# Tuning an antibody Fv against a bacterial YlxP-like protein

The target is a bacterial YlxP-like protein, possibly a single domain of it.

Target sequence: MIVGIANIKLKFFTPHSLKEKRQIVKSLISKIMQHNVSVAEVGENDKWQLCELGIAAVGSDKKIVDSTFNSILKQIEQDGRAEIIDINIEIL

Starting Fv: VH: QVQLVQSGAEVKKPGASVKVSCKASGYLFGWFLIHWVRQAPGQGLEWMGWIDARNGDTNYTQMFQGRVTMTRDTSISTAYMEVSRLRSDDTAVYYCARGQRVRPRSNRMDVWGKGTTVTVSS VL: QSALTQPPSASGSPGQSVTISCTGTSSNIGYGDSVSWYQQHPGKAPKLMIYEVSKRPSGVPDRFSGSKSGNTASLTVSGLQAEDEADYYCSSLDRSDRAVFGGGTKLTVL

Backbone model:
């Protein structure tokens, strides 16, 4: 059993309030959950331009966990509402 | 474990080339930079450049342009640094270090290899 | 000649605080917030202690702190311990996104 963790920091261009940012974050979390992972906002909750996501994935080997995180990062890029400004990923 | 494992020590003559490898494990190689930093005996750290592991873009310190080539092979998560036309003052420990890719202005070298000793002697 | 100037040495007694300076120009330290600090024990690879002026990576004790004012960055080591004896290097990006290092400071714990 392989466990991976990721901390991803995001910057937003478009929201003009915390409410608008939270709507984007909720949407991203919903999309990320479809990869069969645990995901939550874990930092920058009070800032409308910033978000930190925490993600945990479980797989049978490192390649599966790596593929899962790569797909999530690509999905965030393709979504286009946020810029990825920091990535911290560790395979346990 | 996030790791950078470097190739072994090298002894070269002046005029030769050396190519040092840096194999990454425990993280997504293509989402980060690899920096190369050297340290001559008894001296400080000297930044040589970085390579973007995803697209192969490089940025070299001005002193090394024309003599250094940085490459990578994403299929084996490995970065390479080659110095040509070696001189005795290229004798140093050569380190690779991971940096953040998504902002080219990253100066956070958070994981380091153990270094590769390159000795250039006649 | 390094673009960033550090004192060649610094010292303090156990429990005291020591501050190491790193002076650059408006083209590197004074441009943006890219200052990082590295600790190096003899024979070992450098270890990141501070990044983005004042941020501390996980696992680095909170007695290490960083700041900057104008073109000068500072690393403060409080509650000095024997294991803090090492070489310390500052680093910054320049306007071309190239990193530069300071010349290093040998910290001695008396």
């Amino acid at each position: 059993m392989i466990v991976g963790i990721a901390n991803i920091k995001l910057k937003f261009f478009t929201p003009h309030s915390l409410k608008e940012k939270r709507q984007i974050v909720k949407s991203l979390i919903s999309k990320i959950m479809q990869h069969n992972v645990s995901v939550a906002e874990v930092g920058e909750n009070d800032k409308w331009q910033l978000c930190e996501l925490g993600i945990a994935a479980v797989g049978s080997d490192k390649k599966i966990v790596d593929s899962t995180f790569n797909s999530i990062l690509k999905q965030i890029e393709q979504d286009g509402r946020a810029e990825i400004i920091d990535i911290n990923i560790e395979i346990l | 474990q996030v790791q950078l494992v470097q190739s072994g020590a090298e002894v070269k003559k002046p005029g030769a080339s050396v190519k040092v490898s840096c194999k990454a494990s425990g993280y997504l190689f293509g989402w980060f930079l690899i920096h190369w930093v050297r340290q001559a005996p008894g001296q400080g750290l000297e930044w040589m450049g970085w390579i973007d592991a995803r697209n192969g873009d490089t940025n070299y310190t001005q002193m090394f342009q024309g003599r250094v080539t940085m490459t990578r092979d994403t299929s084996i998560s490995t970065a390479y640094m080659e110095v040509s036309r070696l001189r005795s003052d290229d004798t140093a420990v050569y380190y690779c270090a991971r940096g953040q890719r998504v902002r080219p202005r990253s100066n956070r070298m958070d994981v380091w290899g153990k270094g590769t000793t390159v000795t250039v002697s006649s | 000649q390094s673009a960033l100037t550090q004192p060649p040495s610094a010292s303090g007694s156990p429990g005291q605080s020591v501050t190491i300076s790193c002076t650059g120009t408006s083209s590197n330290i004074g441009y943006g917030d890219s200052v990082s600090w590295y600790q190096q024990h003899p024979g070992k690879a450098p270890k990141l202690m501070i990044y983005e002026v004042s941020k501390r990576p996980s696992g680095v004790p909170d007695r290490f702190s960083g700041s900057k004012s104008g073109n000068t960055a500072s690393l403060t080591v409080s509650g000095l311990q024997a294991e803090d004896e090492a070489d310390y290097y500052c680093s910054s990006l320049d306007r071309s996104d190239r990193a530069v290092f300071g010349g290093g400071t040998k910290l001695t714990v008396l």

All structures and binding outcomes here are computational estimates, and none has been measured. Numbering is sequential along each chain. Antibody residues are marked heavy or light, and unmarked residues belong to the target.

The starting design sits across a helix and a neighboring strand. In CDR-H1, heavy Leu28 rests against Asp66, Phe69, Asn70 and Ile89. Heavy Trp31 hydrogen-bonds to Asn70 and covers Leu73, Glu77 and Ile87, while heavy Phe32 also meets Ile87.

CDR-H3 follows the strand. Heavy Gln100 hydrogen-bonds to Asp86 and the Ile87 backbone, heavy Val102 touches Ile84 and Ile85, heavy Arg103 lies on Ile85, and heavy Arg108 forms a salt bridge with Asp86.

Each design is compared with the parent, the best sequence so far.

## Design 1

Heavy R98S, Q100N and R103F are predicted to weaken binding. The complex cannot be modelled reliably, so the new contacts are unknown. Heavy Arg98 has no steady contact to lose, but the other swaps alter side chains that meet Ile85, Asp86 and Ile87. Their effects cannot be separated, and the starting design remains the parent.

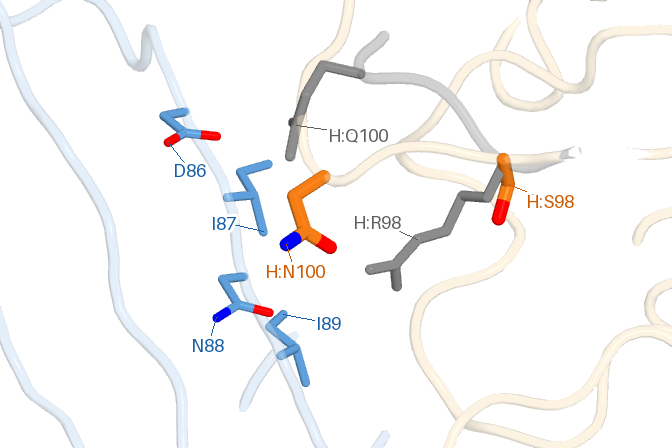
Heavy Q100N and R98S, laid onto the parent's pose near target Asp86, Ile87 and Ile89, with old side chains gray, new ones orange and target residues blue. Each close-up shows one of several predicted models, with close polar atoms joined by dashes; only those that persist from model to model count as bonds in the text.

## Design 2

With heavy L28D and R103H, the Fv is predicted to bind much more weakly. No dependable pose emerges. Aspartate would bring a negative charge beside Asp66 and the hydrophobic Phe69 and Ile89, a plausible penalty, although shortening the side chain over Ile85 may also matter.

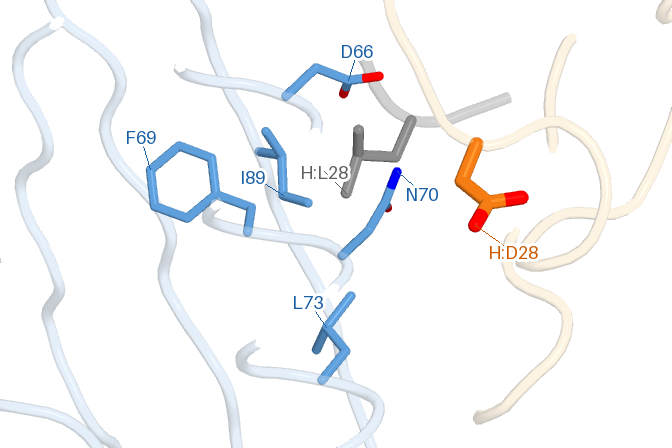
Heavy L28D near target Asp66, Phe69 and Ile89.

## Design 3

Heavy Y27L, L28V and W31Y are predicted to impair binding severely. The placement becomes uncertain. Heavy Tyr27 has no steady contact, but the other swaps shrink two central side chains. Tyrosine may reproduce neither tryptophan's broad coverage nor its hydrogen bond to Asn70.

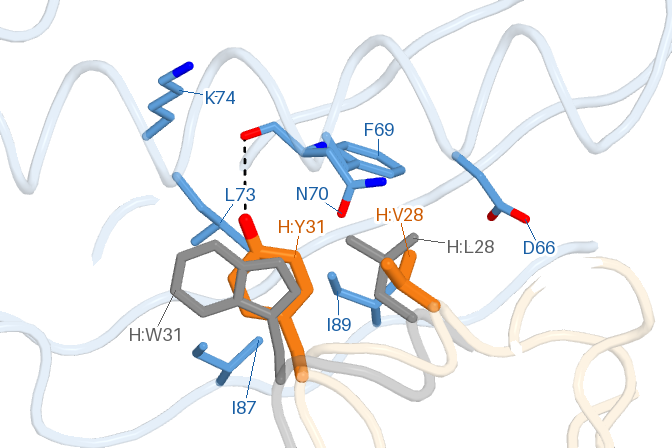
Heavy W31Y and L28V near target Phe69, Asn70, Leu73 and Ile87.

## Design 4

The combination of heavy Y27F, V102S and R103F is predicted to weaken binding. Again the pose is unresolved. Serine offers less nonpolar surface to Ile84 and Ile85 than valine does, but the two phenylalanine swaps could share the blame.

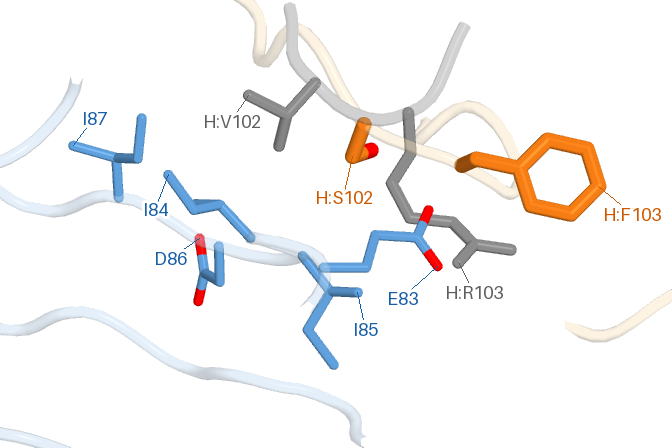
Heavy V102S and R103F, laid onto the parent's pose beside target Ile84, Ile85 and Asp86.

## Design 5

An Fv carrying heavy G26D, Q100K and R108L is predicted to bind more weakly. It has no trustworthy pose. Heavy Gly26 only brushes Ile89, Glu90 and Ile91, so the likelier costs lie in CDR-H3. Leucine cannot form a salt bridge with Asp86, and lysine lacks glutamine's ability to both donate and accept hydrogen bonds.

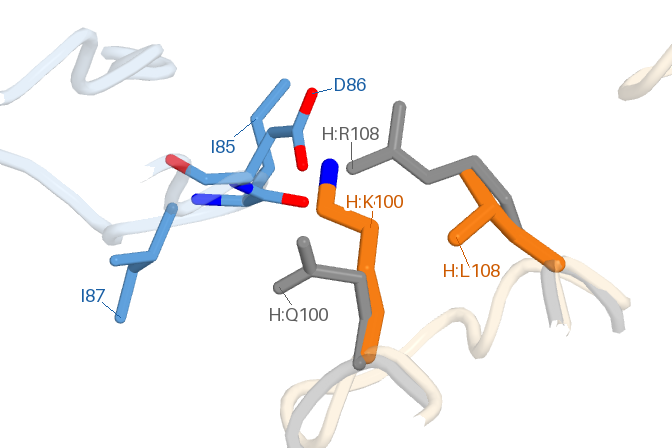
Heavy Q100K and R108L, laid onto the parent's pose near target Asp86 and Ile87.

## Design 6

Heavy L28N and F32S are predicted to weaken binding sharply. Their contacts cannot be assigned with confidence. Both replace hydrophobic side chains with smaller polar ones, which probably cover Phe69, Ile87 and Ile89 less well.

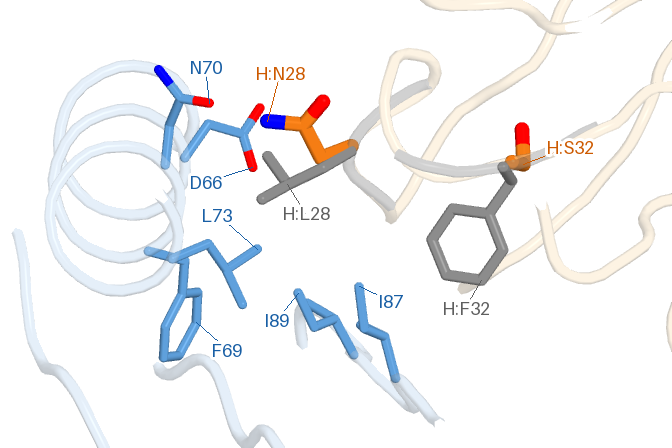
Heavy L28N and F32S, laid onto the parent's pose near target Phe69, Ile87 and Ile89.

## Design 7

Together, heavy L28W, F32L and Q100E are predicted to impair binding greatly. No clear pose is found. Tryptophan may crowd the space between helix and strand, leucine removes the ring against Ile87, and glutamate could repel Asp86. The starting design is still the parent.

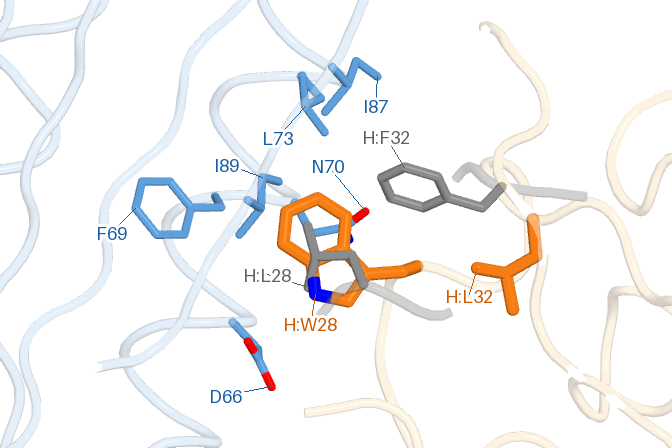
Heavy L28W and F32L near target Phe69, Asn70, Ile87 and Ile89.

## Design 8

Heavy G26D and Y27P with light S58R are predicted to improve binding. The pose shifts. Light Arg58 in CDR-L2 forms a salt bridge with Glu90, and heavy Pro27 rests on Asp66 and Asn70, both from positions that had no steady contact. Heavy Trp31 gains Ile84, while heavy Leu28 loses Asp66.

Heavy Asp26 now lies against Asp66, an awkward pairing of like charges that the new contacts presumably outweigh. This design becomes the parent.

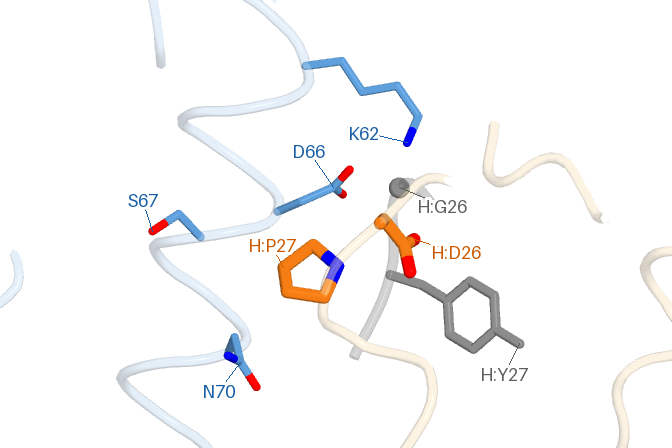
Heavy G26D and Y27P near target Asp66 and Asn70, with the old binder laid onto the new pose.

## Design 9

With heavy D26S and P27H, the Fv is predicted to bind much more tightly. Serine replaces the like-charge pairing with a hydrogen bond to Asp66. Histidine keeps the Asn70 contact and bonds to Asp66 through both its side chain and its backbone, which in proline has no NH to donate.

Heavy Gln1 also gains a backbone-to-backbone hydrogen bond with Ile91, and heavy Val102 reaches Ile87. Offering donors to Asp66 probably explains much of the gain. Both swaps carry forward into the new parent.

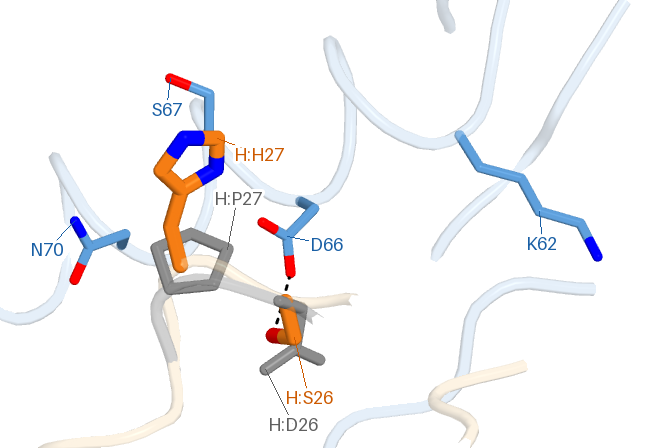
Heavy P27H and D26S near target Asp66, Ser67 and Asn70.

## Design 10

Heavy R103G and R108L with light R58T are predicted to impair binding heavily. The heavy swaps remove packing and a salt bridge at Asp86, plus a hydrogen bond to Asn88. Light Thr58 hydrogen-bonds to Glu90 but gives up the salt bridge and the contact with Ile5.

Smaller changes include a new bond from heavy His27 to Ser67 and relief of the like-charge pairing between light Lys55 and Lys9. These apparently cannot offset losing both salt bridges, and the parent stays.

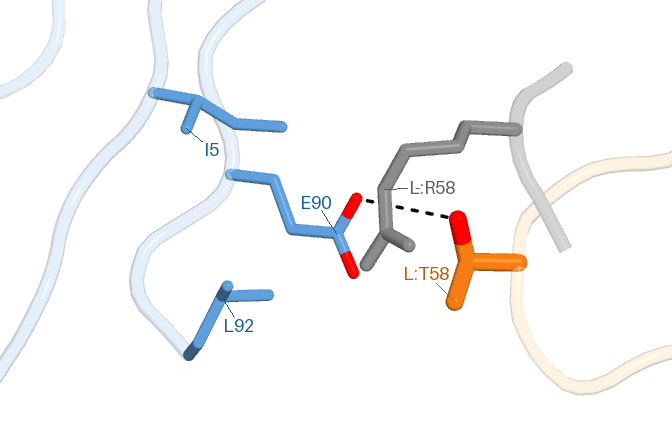
Light R58T near target Ile5, Glu90 and Leu92.

## Design 11

The swaps heavy S26A, L28A and R103K are predicted to weaken binding considerably. Heavy Ala26 touches Lys62 but loses the bond to Asp66, as does the heavy His27 side chain. Heavy Ala28 gains a backbone bond to Asp66 yet no longer covers Phe69, Asn70 or Ile89, and heavy Lys103 only grazes the strand.

Heavy Arg98 picks up a bond to the Ile89 backbone, but the lost packing probably matters more. Design 9 remains the parent.

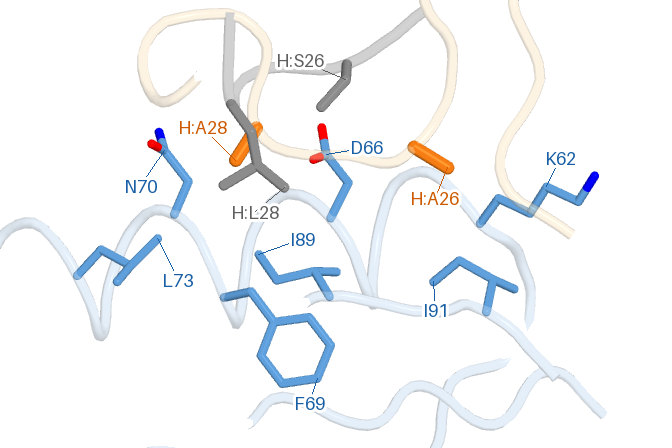
Heavy L28A and S26A near target Lys62, Asp66, Phe69 and Ile89.

## Design 12

Pairing heavy S26G with light R58S gives an Fv that is predicted to bind far more weakly. Glycine gives up the hydrogen bond to Asp66, and serine reaches neither Ile5 nor Glu90. Heavy Leu28 regains Asp66, but heavy Gln1, Trp31 and Val102 each lose a strand contact. The arginine may help hold the whole pose, though it is not changed alone.

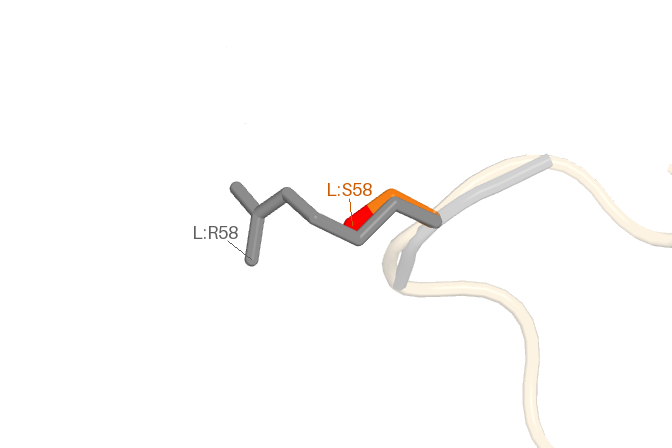
Light R58S, with the old binder laid onto the new pose and no target residue near enough to draw.

## Design 13

Heavy L28I and V102L are predicted to impair binding markedly. Isoleucine touches the same Phe69, Asn70 and Ile89, while leucine trades Asp86 for Ile84 and keeps Ile85 and Ile87. These contacts do not explain so large a drop. The parent is unchanged.

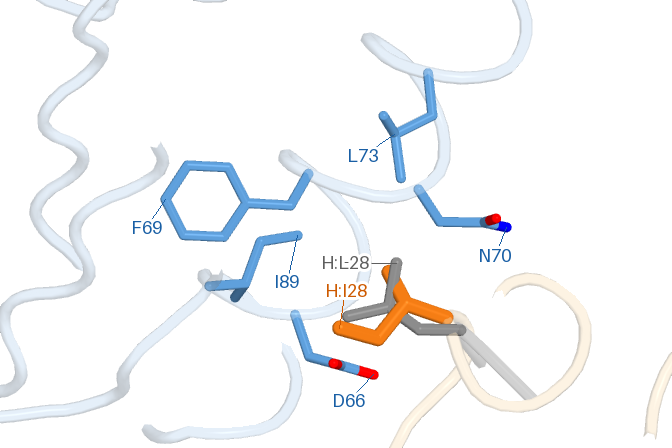
Heavy L28I near target Phe69, Asn70 and Ile89.

## Design 14

Heavy S26G, L28T and Q100N are predicted to strengthen binding. Heavy Thr28 keeps leucine's contacts with Phe69, Asn70 and Ile89, and adds side-chain and backbone hydrogen bonds to Asp66. Its hydroxyl and methyl seem to suit this partly polar, partly hydrophobic spot, compensating for the side-chain bonds to Asp66 lost at heavy positions 26 and 27.

Heavy Asn100 retains the Ile87 backbone bond and adds one to Asp86. Heavy Phe32 settles onto Ile87 and Ile89, and heavy Arg98 bonds to the Ile89 backbone. S26G and Q100N both appeared in losing designs, so context matters. All three swaps pass into the new parent.

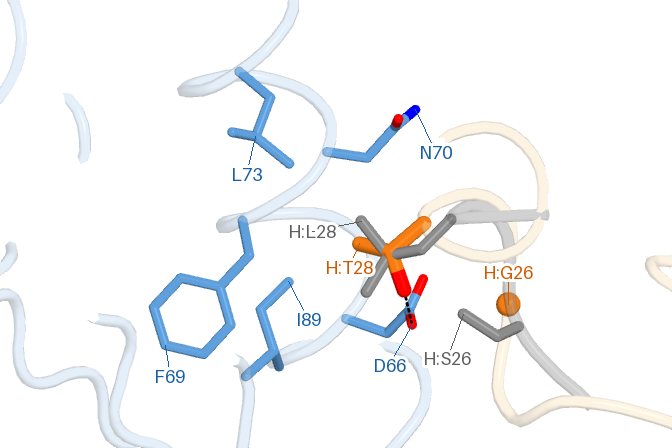
Heavy L28T and S26G near target Asp66, Phe69, Asn70 and Ile89.

## Design 15

With heavy G26N and light R58K, the Fv is predicted to bind much more weakly. Heavy Asn26 leans on Asp66 without a hydrogen bond. Light Lys58 bonds to Asn7 and touches Glu90, but loses the salt bridge and Ile5. Heavy His27 gains Ser67 and Asn70, while heavy Phe32 leaves both isoleucines. Positive charge alone seems insufficient at light position 58, although the heavy swap may contribute.

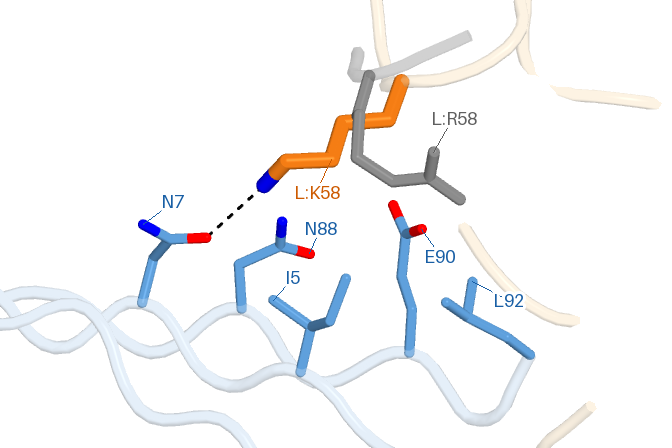
Light R58K near target Ile5, Asn7 and Glu90.

## The final design

Design 14 is the best overall. It has a confidently modelled interface and is predicted to bind much more tightly than the start. Its net swaps are heavy Y27H, L28T and Q100N, and light S58R.

Final Fv: VH: QVQLVQSGAEVKKPGASVKVSCKASGHTFGWFLIHWVRQAPGQGLEWMGWIDARNGDTNYTQMFQGRVTMTRDTSISTAYMEVSRLRSDDTAVYYCARGNRVRPRSNRMDVWGKGTTVTVSS VL: QSALTQPPSASGSPGQSVTISCTGTSSNIGYGDSVSWYQQHPGKAPKLMIYEVSKRPRGVPDRFSGSKSGNTASLTVSGLQAEDEADYYCSSLDRSDRAVFGGGTKLTVL

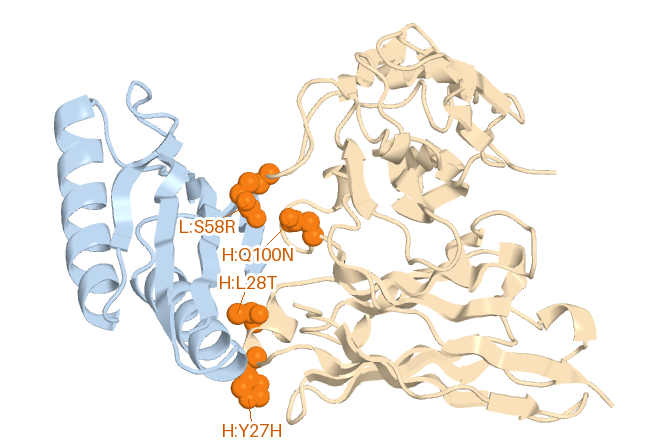
The final complex, with the target pale blue, the binder pale orange and side chains that differ from the start as orange spheres.

## What this target wants

On the helix, the predictions favor hydrogen-bond donors for Asp66, supplied by the heavy His27 backbone and by heavy Thr28, which also covers Phe69 and Ile89. They favor keeping the aromatic heavy Trp31 and Phe32 over the hydrophobic surface around Leu73, Ile87 and Ile89.

Along the strand, they favor an amide at heavy 100 for Asp86 and the Ile87 backbone, a compact valine at heavy 102, and arginines at heavy 103 and 108 beside Asp86. Arginine at light 58 reaches both Glu90 and Ile5, and in the final model heavy Arg54 pairs with Glu77.

The predictions disfavor acidic side chains near Asp66 or Asp86, smaller replacements for the aromatics, and loss of the salt bridges. Even conservative swaps deserve caution. Because every design changes several residues, these preferences are inferences from combinations.